The target is the phage major tail protein of the TP901-1 family.

Target sequence: MAAYGLLTMYNLTASIGVSQGSDPPGTWTYAELAEGFDNIAEALNEVVQQYFFLSDKGFAKNHVTGMAPAFTLTGRRVVGDQAQDYIFSKKYGLDTDRQSSFQLKYTDAQSEEVTITCDCTFCNIQEWSGASTDDSAISVEIRFDGKPTITPAA

Starting minibinder sequence: SNSPEEKELQQEIFLWLFALYLIALMILKKHAKRGDKKKMRKIAKKIAKILKKMEKIPGEENKKIVKDNIQFLLGMPKIRDVMLEAMKEVNQ

Structure prediction before any mutation:
């Protein structure tokens, strides 16, 4: 699939949806995840099915049959940052209050802007952490809901 | 043999790993701009692990994408040395 591509430009941004419009309904307006976040922990949460076949002499054969991708961003709280303020406004929200959209943009080898977009849910929100003399450490897990889309399509 | 469903899942996994790689690279660039070598080493190791997982997914196009992105990373003077160190460590 050619849309994944080679990076040739220094422009790479990650964003989350912070408001939805009415034209068309549900269209996200995005804010960049630029300030404050400085570490990532990834999880693919693979679903693995294990098989034991006589032809394999009793040793396991494993199939990955599904995946629930997520990643955790950690860093420091920057009050006034649109993306952070949105995420942390949802700290006590439930259900659909935690839903957003995640977006990545990069420039490929042909100078074409590529956008990867996926619905997501904010989980495990932590706004207050750390020693009393430190800036507050923050954390959020972004769980992807469904399949990503790539624009332009491959 | 791989069914069409298995091949589709493998490509979805590759896309997710690529997305994770892009996010980690964005963070590495921020640390490089700040000159934070300790955090650069930490993130570079994560990038190396993600790239190794991407290499395991079948497909000649997938292999080319990984190879080209490794060459891209090693062409960036500010991060070349930390990425070389991380890749050596991950491949031990």
């Amino acid at each position: 699939m050619a849309a994944y591509g080679l990076l040739t430009m220094y422009n790479l941004t990650a964003s989350i949806g912070v408001s939805q419009g009415s034209d068309p309904p549900g269209t996200w307006t995005y804010a960049e995840l630029a300030e404050g976040f400085d570490n990532i922990a990834e999880a693919l949460n693979e679903v693995v099915q294990q098989y034991f076949f006589l032809s394999d002499k009793g040793f396991a054969k494993n199939h990955v049959t599904g995946m629930a991708p997520a990643f955790t961003l950690t860093g420091r709280r920057v009050v006034g940052d649109q993306a952070q303020d949105y995420i942390f406004s949802k700290k006590y929200g439930l259900d659909t209050d935690r839903q957003s959209s995640f977006q990545l943009k990069y420039t490929d080898a042909q100078s074409e802007e590529v956008t990867i977009t996926c619905d997501c849910t904010f989980c495990n929100i932590q706004e207050w952490s750390g020693a009393s003399t430190d800036d507050s450490a923050i954390s959020v897990e972004i769980r992807f809901d469904g399949k990503p889309t790539i624009t332009p399509a491959a | 043999s791989n069914s069409p469903e298995e091949k589709e899942l493998q490509q979805e996994i590759f896309l997710w790993l690529f997305a994770l790689y892009l996010i980690a690279l964005m963070i590495l660039k921020k640390h490089a701009k700040r000159g934070d070598k300790k955090k650069m080493r930490k993130i570079a190791k994560k990038i190396a692990k993600i790239l190794k997982k991407m290499e395991k997914i079948p497909g000649e196009e997938n292999k080319k994408i990984v190879k080209d992105n490794i060459q891209f990373l090693l062409g960036m003077p500010k991060i070349r040395d930390v990425m070389l160190e991380a890749m050596k460590e991950v491949n031990q």

All structures and binding effects here are computational predictions, not experimental measurements.

## Design 1: Position 14

Once phenylalanine 14 is changed to valine, the binder is predicted to grip more loosely than the reference, meaning the best design so far, here the starting sequence. Phe14, in the binder's first helix, rests against target Tyr4. Valine keeps no steady contact, probably because it is too short to reach that ring.

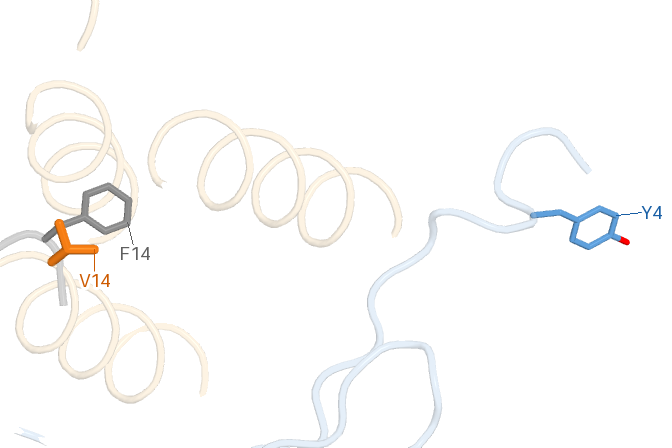
Phenylalanine 14 to valine beside target Tyr4, with the old side chain gray, the new one orange and the target blue. The close-ups each come from a single predicted structure, whose polar contacts are dashed; the discussion ignores those that don't recur across predictions.

## Design 2: Positions 11 and 23

Changing glutamine 11 to glutamate and isoleucine 23 to phenylalanine leaves the binder far behind the reference in predicted binding. In the first helix, Gln11 only grazes target Tyr4, while Ile23 sits among the target's hydrophobic Ile40, Phe71, Phe102 and Leu104. The variant cannot be placed reliably. A ring may crowd that pocket, though the two replacements cannot be separated here.

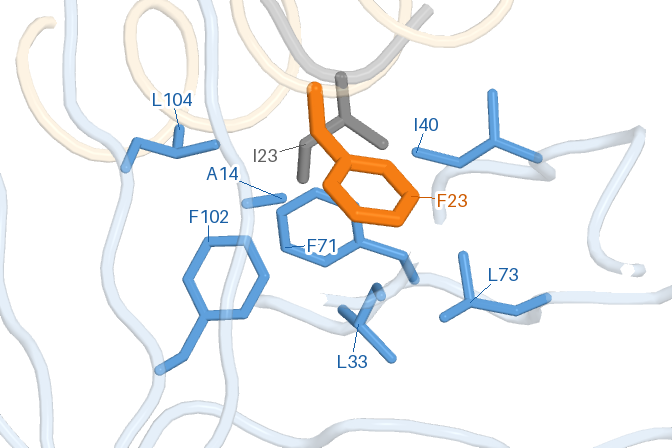
Isoleucine 23 to phenylalanine among target Ile40, Phe71, Phe102 and Leu104.

## Design 3: Position 26

Introducing methionine 26 to isoleucine raises the binder's predicted affinity. Both side chains reach from the first helix to target Leu12, Thr13 and Ala14, so the stiffer, branched isoleucine may simply fit that surface better. Elsewhere, binder Trp16 trades target Cys118 for Met67. This design becomes the reference.

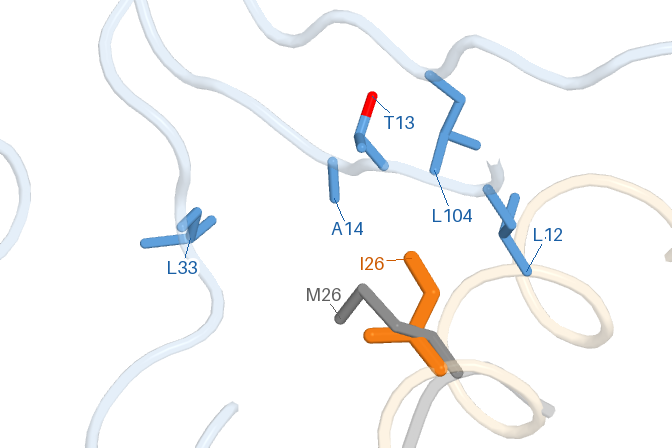
Methionine 26 to isoleucine beside target Leu12, Thr13 and Ala14.

## Design 4: Positions 39 and 53

The model says that lysine 39 to asparagine with lysine 53 to leucine greatly weakens the interface. These second-helix lysines form salt bridges with target Asp38 and Glu42, respectively, and the variant has no dependable bound structure. Removing positive charge opposite these acidic residues is a plausible cause, but each replacement's share is unknown.

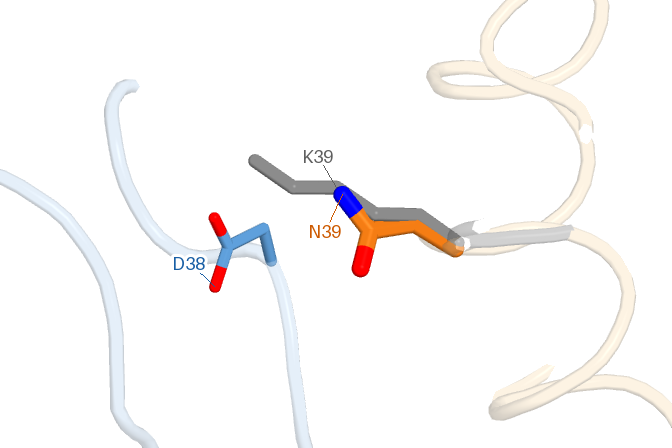
Lysine 39 to asparagine near target Asp38, with the variant laid onto the reference's pose.

## Design 5: Positions 15 and 30

Predicted affinity for the variant with leucine 15 to valine and lysine 30 to tyrosine drops sharply. In the first helix, Leu15 touches target Ile116, Pro148 and Ile150, whereas valine reaches only Ile150. Binder Lys30 hydrogen-bonds to the backbone of target Ala34 and Phe37, while tyrosine instead leans on Glu35 and Asp38. The second helix also loses packing against target Asn39 and Ile40. Any of these losses could contribute.

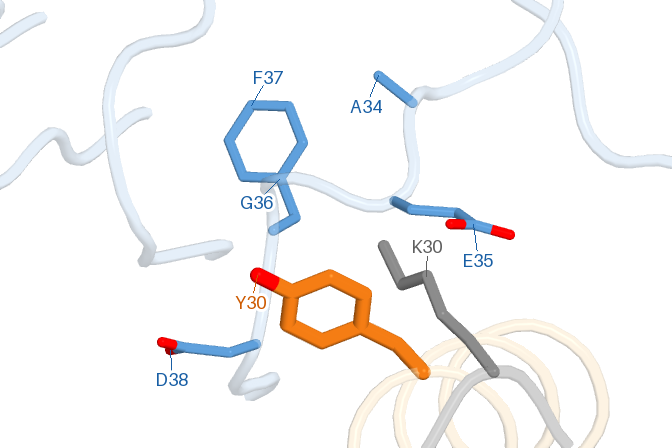
Lysine 30 to tyrosine beside the target stretch from Ala34 to Asp38.

## Design 6: Positions 23 and 42

Once isoleucine 23 is changed to phenylalanine and lysine 42 to arginine, the binder is expected to hold far more loosely than the reference. Binder Lys42 lies against target Asn39, and arginine preserves its charge, yet no convincing complex emerges. Suspicion falls on the bulky ring shared with design 2, although neither design tests it alone.

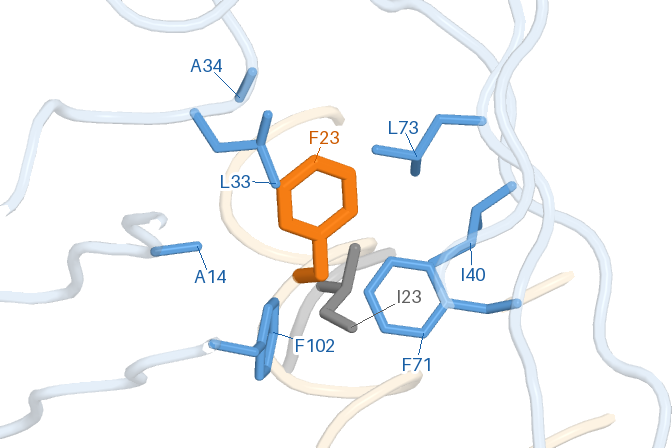
Isoleucine 23 to phenylalanine among target Ile40, Phe71, Leu73 and Phe102.

## Design 7: Position 17

The leucine 17 to serine variant underperforms the reference in predicted binding. The contacts do not explain why: Leu17 has no stable target partner in the reference, and serine just brushes target Leu44. Serine's lower preference for helices may unsettle the first helix.

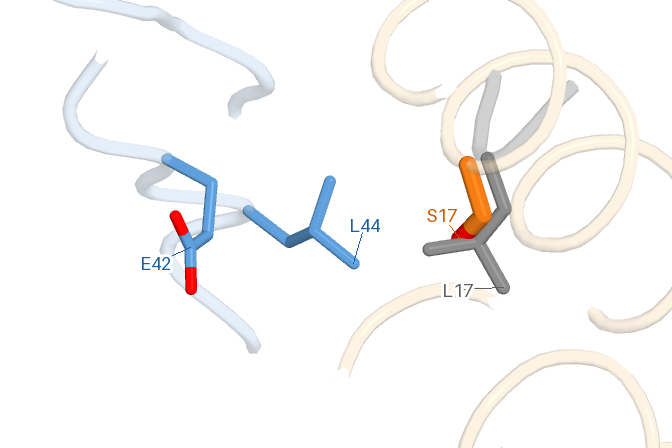
Leucine 17 to serine near target Glu42 and Leu44.

## Design 8: Position 23

Introducing isoleucine 23 to tyrosine greatly lowers predicted affinity. This replacement alone leaves the binder's placement uncertain. The target pocket around Ile40, Phe71 and Phe102 probably has little room for a large ring, and burying a hydroxyl among oily side chains is usually costly.

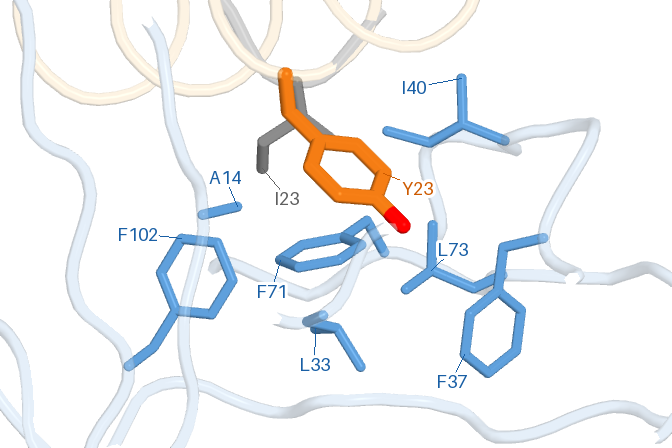
Isoleucine 23 to tyrosine among target Ile40, Phe71 and Phe102, with the variant overlaid on the reference's pose.

## Design 9: Position 22

According to the model, leucine 22 to methionine weakens the interface. This first-helix position keeps its contacts with target Leu12, Leu104 and Tyr106 and adds Leu7, but binder Ile23 loses touch with target Leu104. The longer, more flexible methionine may disturb neighboring packing by more than its reach repays.

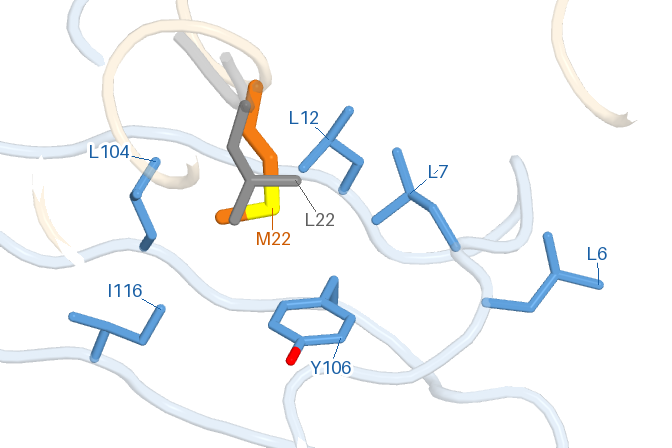
Leucine 22 to methionine among target Leu7, Leu12, Leu104 and Tyr106.

## Design 10: Positions 13 and 72

Predicted affinity falls steeply with isoleucine 13 to leucine and phenylalanine 72 to valine. In the reference, first-helix Ile13 meets target Met67, and third-helix Phe72 meets target Leu7. The variant yields no trustworthy binding arrangement, so the cost could come from reshaping one hydrophobic side chain, shrinking the other, or both.

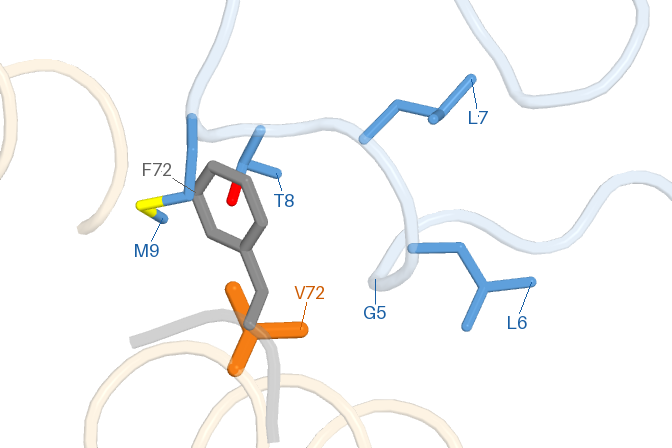
Phenylalanine 72 to valine beside the target loop from Gly5 to Met9.

## Design 11: Position 23

Once isoleucine 23 is changed to leucine, the binder's computed grip is far looser than the reference's. Where isoleucine nestles against target Ile40, Phe71, Phe102 and Leu104, the variant has no clear way of docking. The two side chains differ in branching but not size, suggesting that this reference depends on a precise fit here.

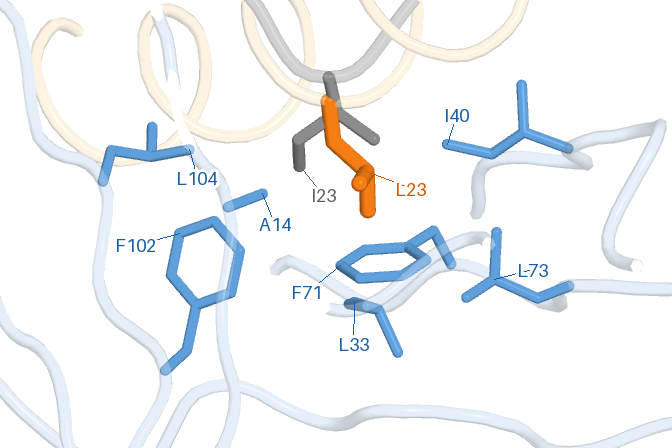
Isoleucine 23 to leucine among target Ile40, Phe71, Phe102 and Leu104.

## Design 12: Position 16

With tryptophan 16 changed to tyrosine, predicted binding falls far short of the reference. Trp16 extends from the first helix onto target Met67 and Pro69, and the variant's position on the target is unresolved. Tyrosine's smaller ring and polar tip probably cannot substitute for tryptophan's broad face.

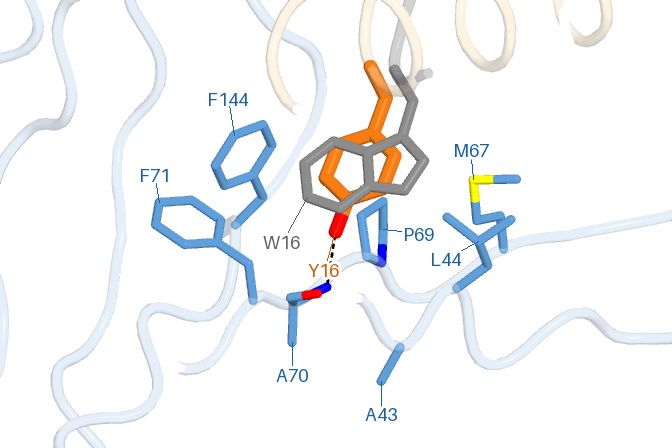
Tryptophan 16 to tyrosine near target Leu44, Met67, Pro69 and Phe144.

## Design 13: Position 19

Introducing alanine 19 to isoleucine raises the expected affinity. The small first-helix alanine scarcely reaches target Leu104, whereas isoleucine settles against Leu104, Ile116 and Pro148, apparently filling spare hydrophobic space. Binder Trp16 also regains target Cys118, and binder Leu25 and Lys29 pick up target Met9. The new reference carries Ile19 and Ile26.

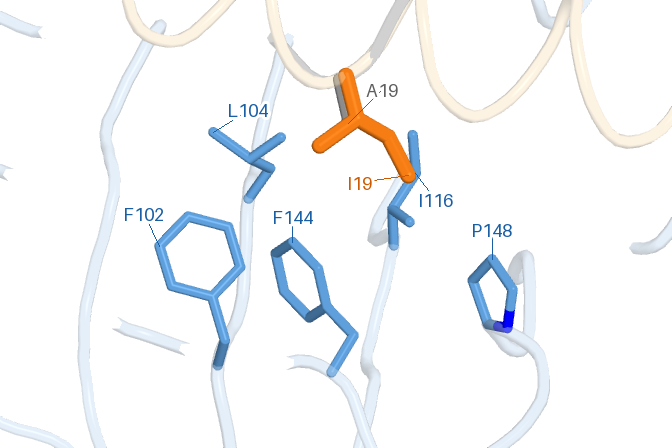
Alanine 19 to isoleucine among target Leu104, Ile116 and Pro148.

## Design 14: Position 69

The model says asparagine 69 to leucine leaves the interface about as strong as before. This third-helix position skims target Tyr4, Gly5 and Leu6 as asparagine, and Leu7 as leucine, so it probably buries too little surface for added hydrophobicity to pay. With contacts both gained and lost elsewhere, the reference keeps Asn69.

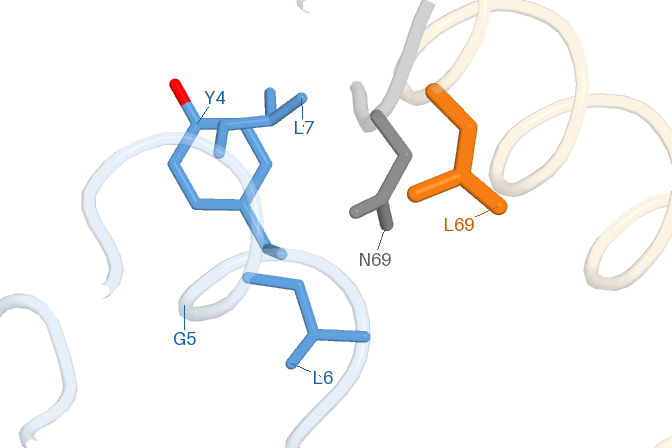
Asparagine 69 to leucine near target Tyr4, Gly5, Leu6 and Leu7.

## Design 15: Positions 24 and 42

Predicted affinity stays about the same with alanine 24 to isoleucine and lysine 42 to asparagine. Ile24, in the first helix, presses against target Ile40 and Glu42, while Asn42, in the second, gives up a faint touch on target Asn39. Binder Ile27 and Lys29 also lose contacts as others appear. Gains and losses may cancel, and neither replacement is kept.

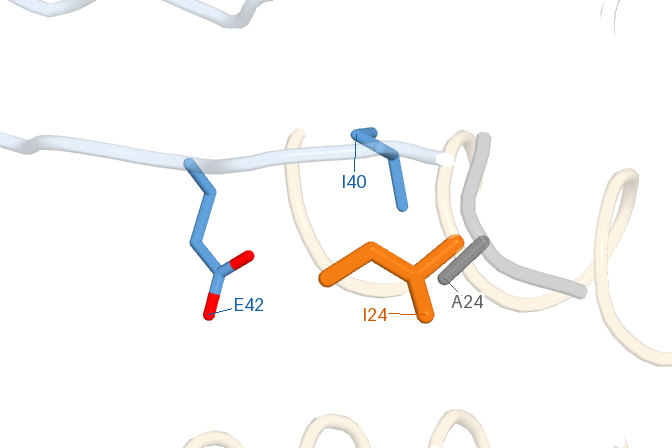
Alanine 24 to isoleucine beside target Ile40 and Glu42.

## Design 16: Positions 27 and 43

Once isoleucine 27 is changed to leucine and isoleucine 43 to methionine, the binder is predicted to grip more tightly than the reference. First-helix Leu27 retains target Asp38, Asn39 and Ile40 and adds Phe37. Second-helix Met43 only grazes target Asp38 through Ile40, where isoleucine rested on Asn39. Binder Trp16 and Ile19 also gain target Phe71, suggesting a better-seated first helix. The credit belongs to the pair, and both join the reference.

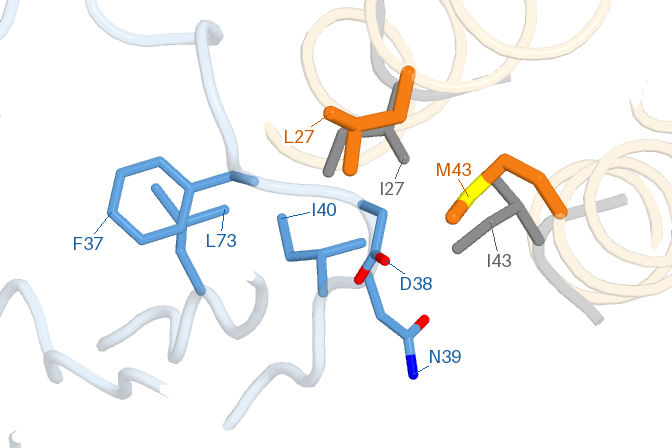
Isoleucine 27 to leucine and isoleucine 43 to methionine beside target Phe37 through Ile40.

## Design 17: Position 23

In this updated background, isoleucine 23 to leucine roughly matches the reference in predicted binding. Both side chains contact target Ile40, Phe71 and Phe102. The same replacement is very costly in design 11, so the intervening changes at binder positions 19, 27 and 43 may anchor the helix enough to tolerate different branching. Ile23 stays.

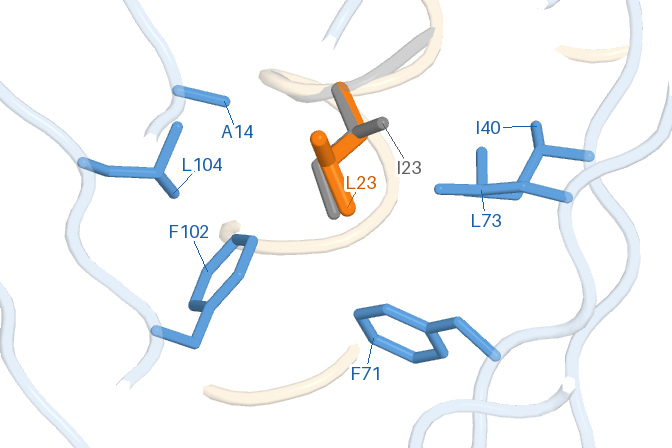
Isoleucine 23 to leucine among target Ile40, Phe71 and Phe102.

## Design 18: Position 39

Introducing lysine 39 to arginine keeps predicted affinity about level. Arginine lies against target Asp38 without lysine's salt bridge, while binder Lys30 and Arg34 form their own bridges to it. The charge pairing seems to be redistributed, and the reference keeps Lys39.

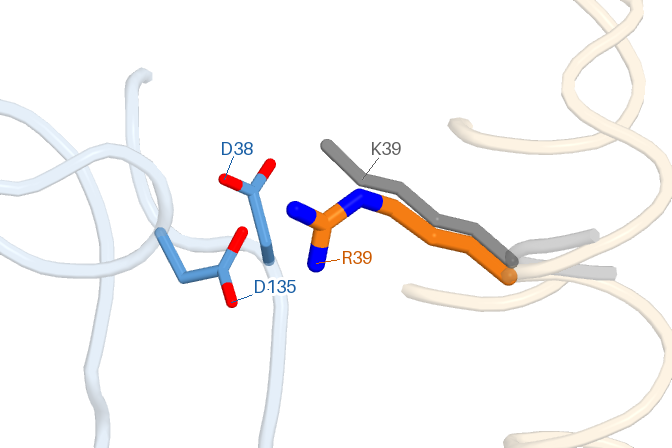
Lysine 39 to arginine near target Asp38 and Asp135.

## The best design

The best is design 16, which combines alanine 19 to isoleucine, methionine 26 to isoleucine, isoleucine 27 to leucine and isoleucine 43 to methionine. Its interface is confidently modelled, and it is predicted to bind far better than the start.

Final sequence: SNSPEEKELQQEIFLWLFILYLIALILLKKHAKRGDKKKMRKMAKKIAKILKKMEKIPGEENKKIVKDNIQFLLGMPKIRDVMLEAMKEVNQ

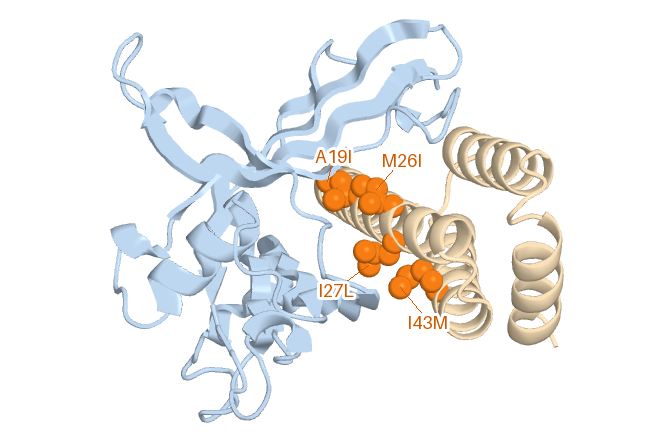
The whole final complex, with the target pale blue, the binder pale orange and side chains that differ from the start as orange spheres.

## What this target wants

The predictions favor a first helix with a closely fitted hydrophobic face. They prefer tryptophan at binder position 16 against target Pro69, isoleucine at 19 against target Leu104, Ile116 and Pro148, and isoleucine at 26 along target Leu12 to Ala14. Phenylalanine suits binder position 14 and leucine suits 17 and 22, while Leu27 and Met43 are favored as a pair. Position 23, facing target Ile40, Phe71 and Phe102, is safest as isoleucine, with leucine tolerated only in the more improved background.

Around this core, the favored designs keep positive side chains opposite target Asp38 and Glu42, Lys30 on the backbone of target Ala34 and Phe37, Leu15 against target Pro148, and Phe72 by target Leu7, though the cost of losing these is seen only in paired replacements. The predictions argue against aromatic rings at binder position 23 and against shrinking established hydrophobic contacts. Extra hydrophobic bulk appears to pay where it fills space in the core, and shows no clear benefit at the edge.